# Substitutions in an antibody Fv modelled against a Trifolium EH domain protein

A tryptophan on a helix marks the binding site on the target, EH domain-containing protein 1-like from Trifolium. The binder is an antibody Fv. All structures and effects on binding here are model predictions, and experiments might show otherwise.

Target sequence: MKTENRSKEETATYQEWFNIADSDGDGRISGNEATKFFALSNLSRSQLKQLWALADNKRQGFLGFSEFVTAMQVLPS

Starting design: VH: EVKLVESGGGLVKPGGSLKLSCAASGFTLSDYDMSWVRQSPEKRLEWVAEVWKSRNYTYYPDTVTGRFTISRDNAKNILYLEMSSLRSEDTAMYYCTRVKLLDSISSYLDYWGQGTLVTVSA VL: DILLTQSPASLSASVGETVTITCRASENILRALAWYQQKQGKSPQLLVYNADKLAEGVPSRFSGSGSDTQFSLKINTLQPEDFGTYYCQHHDIVKITFGGGTKLEIK

Predicted structure:
């Protein structure tokens, strides 16, 4: 069994979700884009801000792909 | 009773500095995200700083980034806004506000102080 | 970079009239919109959150509606205490944006 194939499928899945969240296609997920993407979650605003703080550890004010993957990997907690 | 009282406003010349204080009572400051919002003489409202309870992160709009710093002293229950390189467009009433967090899309400013006036004029 | 455009900028009305104030967002913001009332000499106070939910203690003559990019605040049967300035506000995870305000004056 090839773990490399499974890892590639996981990366492709995160990339698909990132492309959906990055609605203007600039390679960065804004606070509004994140709000819209996570609106279907059961997270409170407080929990979403905690998630954002873990992901945006440089306080850039947006999420790139690696930060987005970090956010997705802690869901569900 | 929740209460927010701002102080430290005044008249300064362009390029000057001021430090505003907001004394909070009726709640523990460190349990909340806190913001500063200003109102211009034209009555426009603009958010200018927020400090999060989570990791004490701070965020600013581009209009003040690098010039304004929000901080807090949780032991004294006081929120601060340090302002430097002040410009005439920074003239405003400055409000201390508390952030209420609800569901994934809902957040609002549930308590506002009375404000402290900052005038930047030659 | 969300822009909120309120209209009208000012409005004159008589006690007992019904008025509607609008707020347009430059992007889809779902229902993430609040309305504040500021009476002369006072700080703003929350009226509506989540587009259509009344804050505690707000009279039922106030109602909010809309979603996505178009939002309205309706005030039925104006009372003397309703005159002042009204602001819409959007919040995302990081940034807070206000509309330019609508001044409601007595005719």

Heavy-chain residues carry the prefix H:, light-chain residues L:, and target residues none. Numbering is sequential along each chain.

At the start, W52 touches H:W52, H:Y59, L:I93 and L:V94. One helical turn away, K49 forms salt bridges with H:D33 and H:E50. CDR-H3 hydrogen-bonds to the target around R45, and the light chain covers G31 to K36. Each round is made on, and compared with, the working design, the best found up to that point.

Round 1. L:L30F/L:V94G is predicted to weaken binding greatly. In the working design, L:L30 in CDR-L1 rests against K36 and L:V94 in CDR-L3 against W52. The variant cannot be placed reliably on the target. Glycine removes a nonpolar contact with the tryptophan and loosens the loop, while phenylalanine may crowd K36, so either could be responsible.

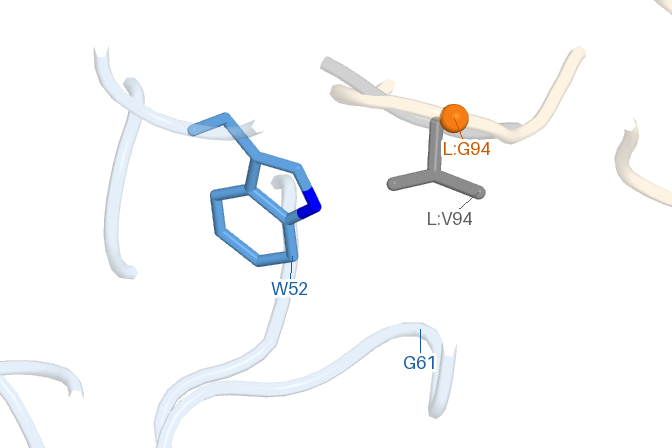
L:V94G near W52 and G61, with the variant overlaid on the earlier design's pose, the old side chain gray, the new one orange and target residues blue. In every panel, a dashed line is a polar contact in that particular model; the text counts only contacts that most of the models share.

Round 2. H:K53R/H:S104A ranks worse. H:K53 in CDR-H2 only grazes S46, whereas H:S104 in CDR-H3 hydrogen-bonds to A39, L43 and R45. Alanine lacks the hydroxyl that reaches the A39 backbone, a plausible cost, but the variant has no dependable pose in which to check this.

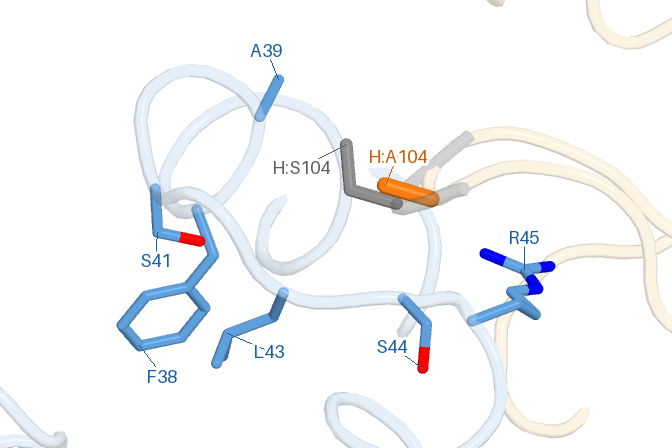
H:S104A beside F38, A39, S41, L43, S44 and R45.

Round 3. H:Y57A/L:K53E is predicted to strengthen binding greatly. In CDR-H2, H:Y57 hydrogen-bonds to the A53 backbone and lies against A53, N57 and R59. Alanine keeps only the R59 contact, and nearby H:Y59 now packs against D56. Removing the ring may let the loop settle more comfortably. Position L:53 in CDR-L2 makes no lasting contact with either side chain, although a negative charge could suit this lysine- and arginine-rich site from a distance. The two effects cannot be separated, and both substitutions enter the working design.

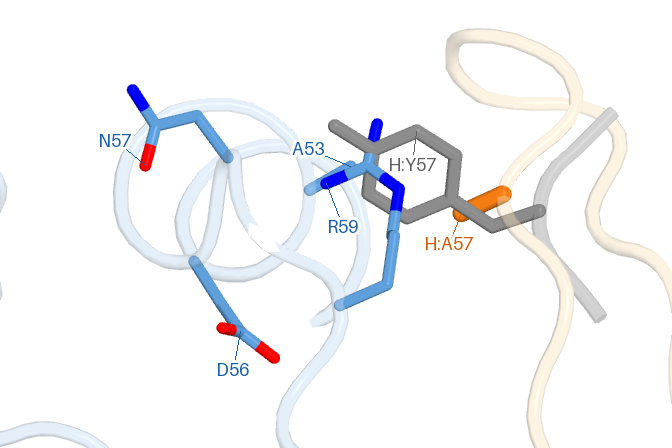
H:Y57A with A53, D56, N57 and R59.

Round 4. H:S54K/L:I29V ranks worse. Position H:54 in CDR-H2 lies against Q50 both before and after, and position L:29 in CDR-L1 still just brushes N32, so the contacts offer no explanation. Lysine may be unwelcome near K49, or the shorter valine may support CDR-L1 less well.

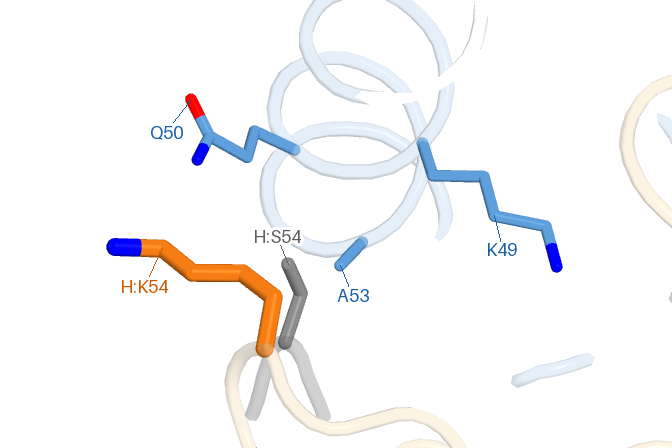
H:S54K next to K49, Q50 and A53.

Round 5. For H:S107K/L:N28L, predicted binding is much weaker. H:S107 in CDR-H3 sits at the edge of R45, and the backbone of L:N28 in CDR-L1 hydrogen-bonds to N32 and K36. No reliable pose emerges for the variant. Lysine puts a long, positive side chain beside an arginine, while leucine might alter the loop shape on which the backbone bonds depend.

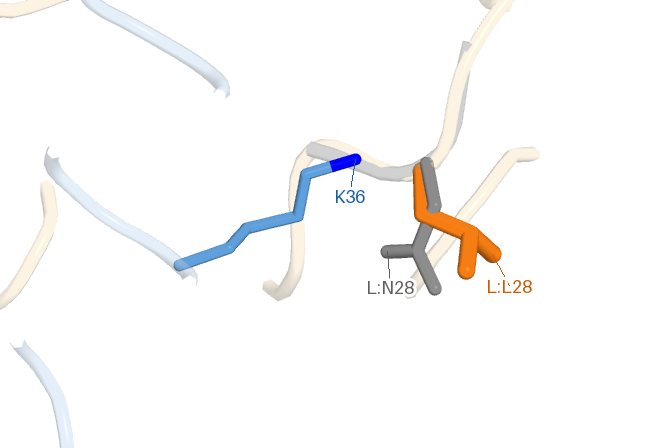
L:N28L beside K36.

Round 6. H:S54P/H:L102T leaves the ranking essentially unchanged. Proline extends the contact at H:54 from Q50 to K49 and A53, and L:V94 newly meets G61. In CDR-H3, leucine at H:102 skims S44, R45 and S46, and threonine skims only the first two. The wider contact brings no net gain, and the pair is not kept.

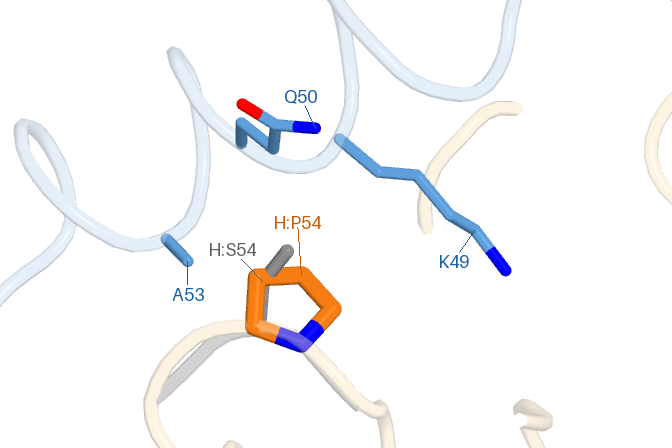
H:S54P with K49, Q50 and A53.

Round 7. With H:S54N/H:D103E, the design ranks about the same. Asparagine lies against Q50 as serine does, and glutamate preserves both the charge at H:103 in CDR-H3 and its faint contact with S44. These peripheral positions seem to tolerate conservative changes. The working design stays as it is.

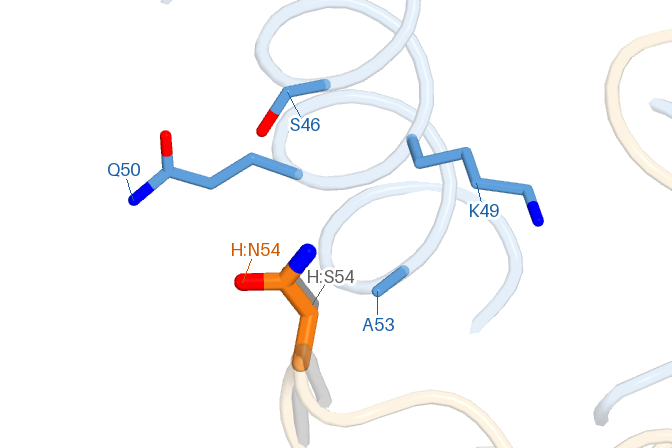
H:S54N among S46, K49, Q50 and A53.

Round 8. L:A32P/L:I93V is predicted to strengthen binding. In CDR-L3, L:I93 occupies a largely nonpolar patch formed by G31, A34, L48 and W52. Valine, one carbon smaller, gives up A34 and reaches K49 while keeping the rest. In CDR-L1, proline lightly touches R45, where alanine has no stable contact. A closer fit of valine, a stiffer CDR-L1 or both could account for the gain. The pair is carried forward.

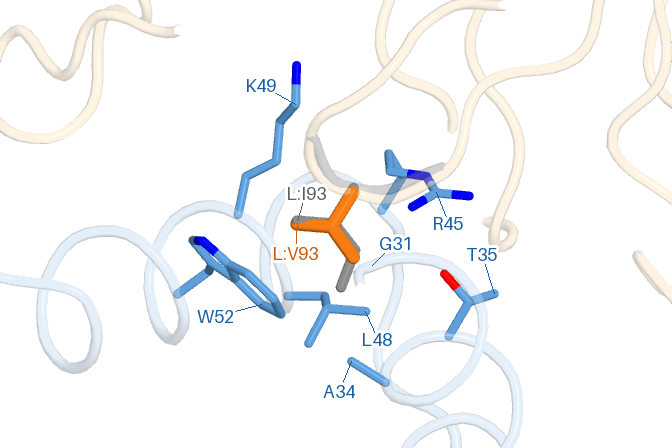
L:I93V surrounded by G31, A34, T35, R45, L48, K49 and W52.

Round 9. H:W52F/H:I105Q makes little difference to predicted binding. H:W52 in CDR-H2 covers K49, W52 and A53, but phenylalanine reaches only K49, and H:Y59 now packs against W52. In CDR-H3, glutamine retains the T35 contact and R45 backbone bond of H:I105, and adds packing against L48 and hydrogen bonds to L43, S44 and R45. H:L101 and H:L102 also engage R45. These gains may offset the smaller ring, and neither substitution is adopted.

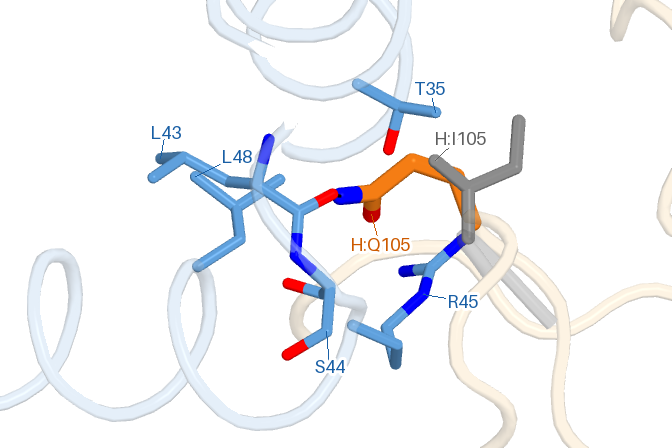
H:I105Q with T35, L43, S44, R45 and L48.

Round 10. H:T58R/H:Y59N ranks far worse. In CDR-H2, H:Y59 hydrogen-bonds to W52 and D56 and lays its ring against R59 and G61. Asparagine is too short to do the same and keeps only a glancing contact with R59, which probably explains much of the loss. Position H:58 remains marginally in touch with R59, though arginine there could add charge repulsion.

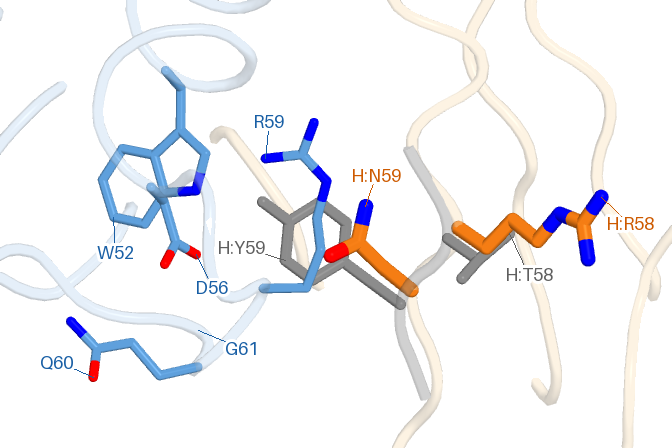
H:T58R/H:Y59N facing W52, D56, R59, Q60 and G61.

Round 11. A large predicted weakening of binding follows H:T58G/H:S107Y. The original residues make only slight contacts, H:T58 with R59 and H:S107 with R45, yet the variant finds no trustworthy pose. Glycine may destabilize the strand leading into H:Y59. Tyrosine is uncharged, so if H:107 is at fault both here and in round 5, size is the likelier common cause.

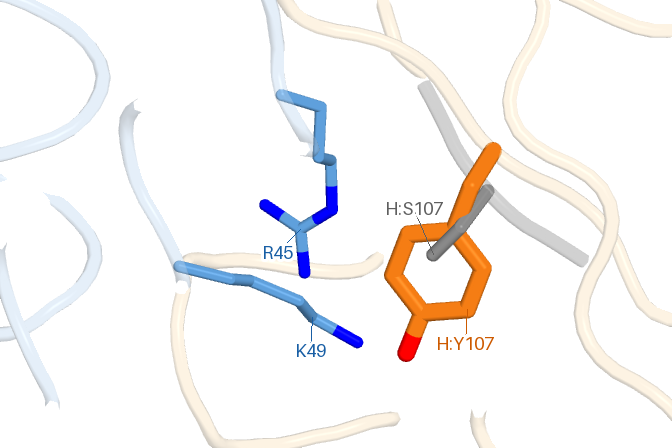
H:S107Y near R45 and K49.

Round 12. H:W52D/H:D103N is predicted to weaken binding sharply. Aspartate at H:52 forms a salt bridge with K49 but gives up the ring's packing against K49, W52 and A53. H:Y59 comes to rest against W52, losing both hydrogen bonds and its G61 contact. Position H:103 loses its charge and still skims S44. Since phenylalanine is tolerated in round 9, a ring at H:52 may help seat H:Y59 in a way that a salt bridge cannot.

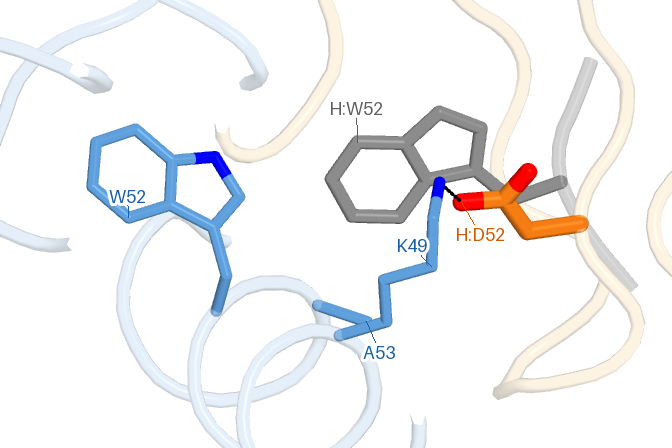
H:W52D against K49, W52 and A53.

Round 13. The H:A57D/H:Y59F variant ranks much worse. Aspartate turns the alanine's contact with R59 into a salt bridge. Phenylalanine stays against R59 but, lacking the hydroxyl, loses the bonds to W52 and D56, as well as the G61 contact. H:S54 also parts from Q50 and H:R55 from A53 and L54, while H:L101 gains R45. Together with round 10, this suggests that the tyrosine hydroxyl matters, although aspartate may itself displace the loop.

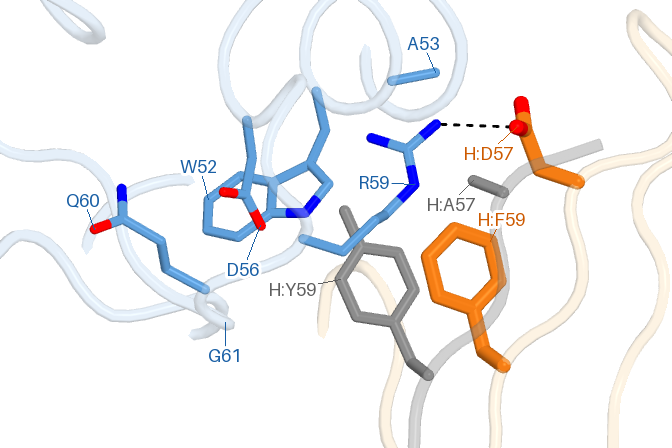
H:A57D/H:Y59F with W52, A53, D56, R59, Q60 and G61.

Round 14. H:S107R/L:E27K is predicted to weaken binding severely. In the working design, L:E27 in CDR-L1 hydrogen-bonds to N32 and H:S107 borders R45. The variant's placement is too uncertain to show new contacts. Both substitutions add positive charge facing a basic site, and H:107 again receives a large side chain, though it is never changed alone.

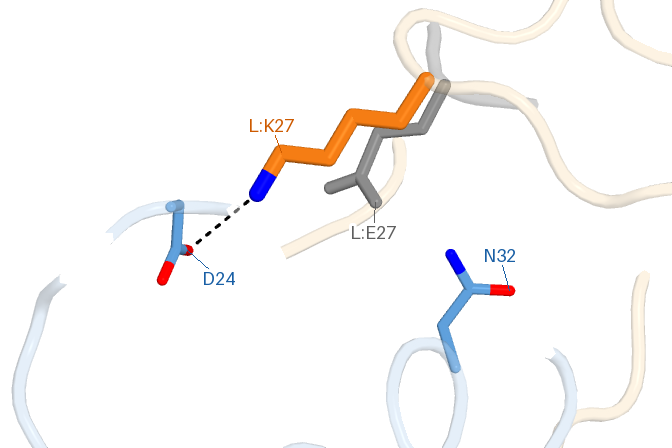
L:E27K near D24 and N32.

Round 15. H:W52F/H:L101D ranks about level with the working design. Phenylalanine again contacts only K49, with H:Y59 packing against W52. In CDR-H3, aspartate keeps the contacts of H:L101 with S46 and K49, reaches R45 and adds a salt bridge to K49, which also gains a hydrogen bond from L:H91. K49 already has two acidic partners, so a third may add little, or may only compensate for the smaller ring. The pair is set aside.

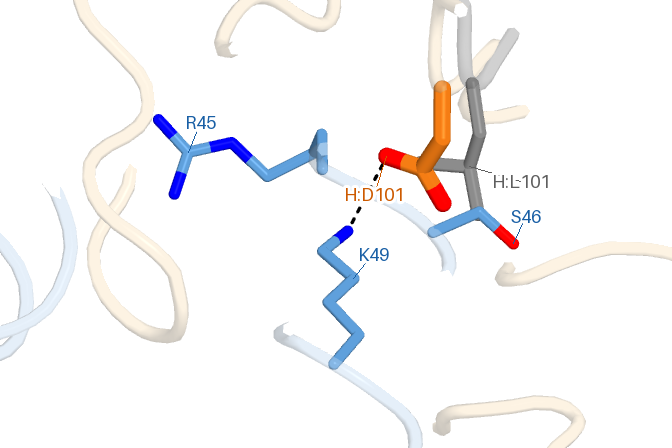
H:L101D beside R45, S46 and K49.

Round 16. H:I105L/L:I29Q ranks worse. Leucine keeps the T35 contact and R45 backbone bond and spreads to A39, L43 and L48. H:L101 and H:L102 engage R45, but L:V93 loses K49. Glutamine at L:29 brushes N32 just as isoleucine does. The added contacts do not explain the decline. Because round 4 also replaces L:I29 and ranks worse, this isoleucine may support CDR-L1 from within.

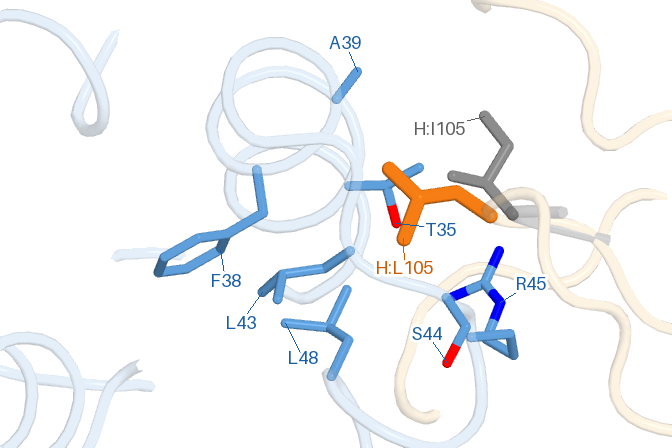
H:I105L among T35, F38, A39, L43, S44, R45 and L48.

The best design overall is that of round 8, which carries H:Y57A/L:A32P/L:K53E/L:I93V. It ranks far better than the start, and its predicted interface is of moderate confidence.

Final design: VH: EVKLVESGGGLVKPGGSLKLSCAASGFTLSDYDMSWVRQSPEKRLEWVAEVWKSRNATYYPDTVTGRFTISRDNAKNILYLEMSSLRSEDTAMYYCTRVKLLDSISSYLDYWGQGTLVTVSA VL: DILLTQSPASLSASVGETVTITCRASENILRPLAWYQQKQGKSPQLLVYNADELAEGVPSRFSGSGSDTQFSLKINTLQPEDFGTYYCQHHDVVKITFGGGTKLEIK

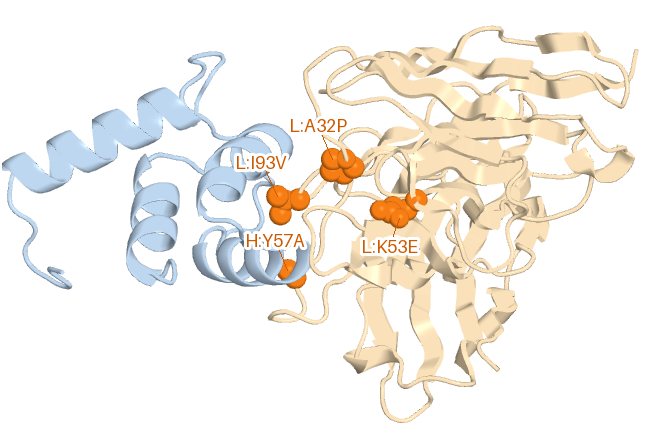
The whole final complex, with the target pale blue, the binder pale orange and side chains that differ from the start as orange spheres.

The predictions favor a binder that surrounds W52 and K49, although with every substitution tested in a pair, the preferences at single positions remain inferences. Around W52 they favor tyrosine at H:59, bonding to W52 and D56, an aromatic ring at H:52, and compact nonpolar side chains such as valine at L:93 and L:94. Alanine at H:57 and proline at L:32 accompany the predicted gains, as does the more distant glutamate at L:53. K49 is met by H:D33 and H:E50, which are never varied. R45 is held by backbone hydrogen bonds from H:S104, H:I105, L:H91 and L:D92, while L:E27, L:N28 and L:L30 cover N32 and K36.

The predictions argue against large side chains at H:107, added positive charge near this basic surface, and replacing H:Y59, L:I29 or H:T58. They also discourage giving up an aromatic ring or a hydrogen-bonding hydroxyl in exchange for a new salt bridge.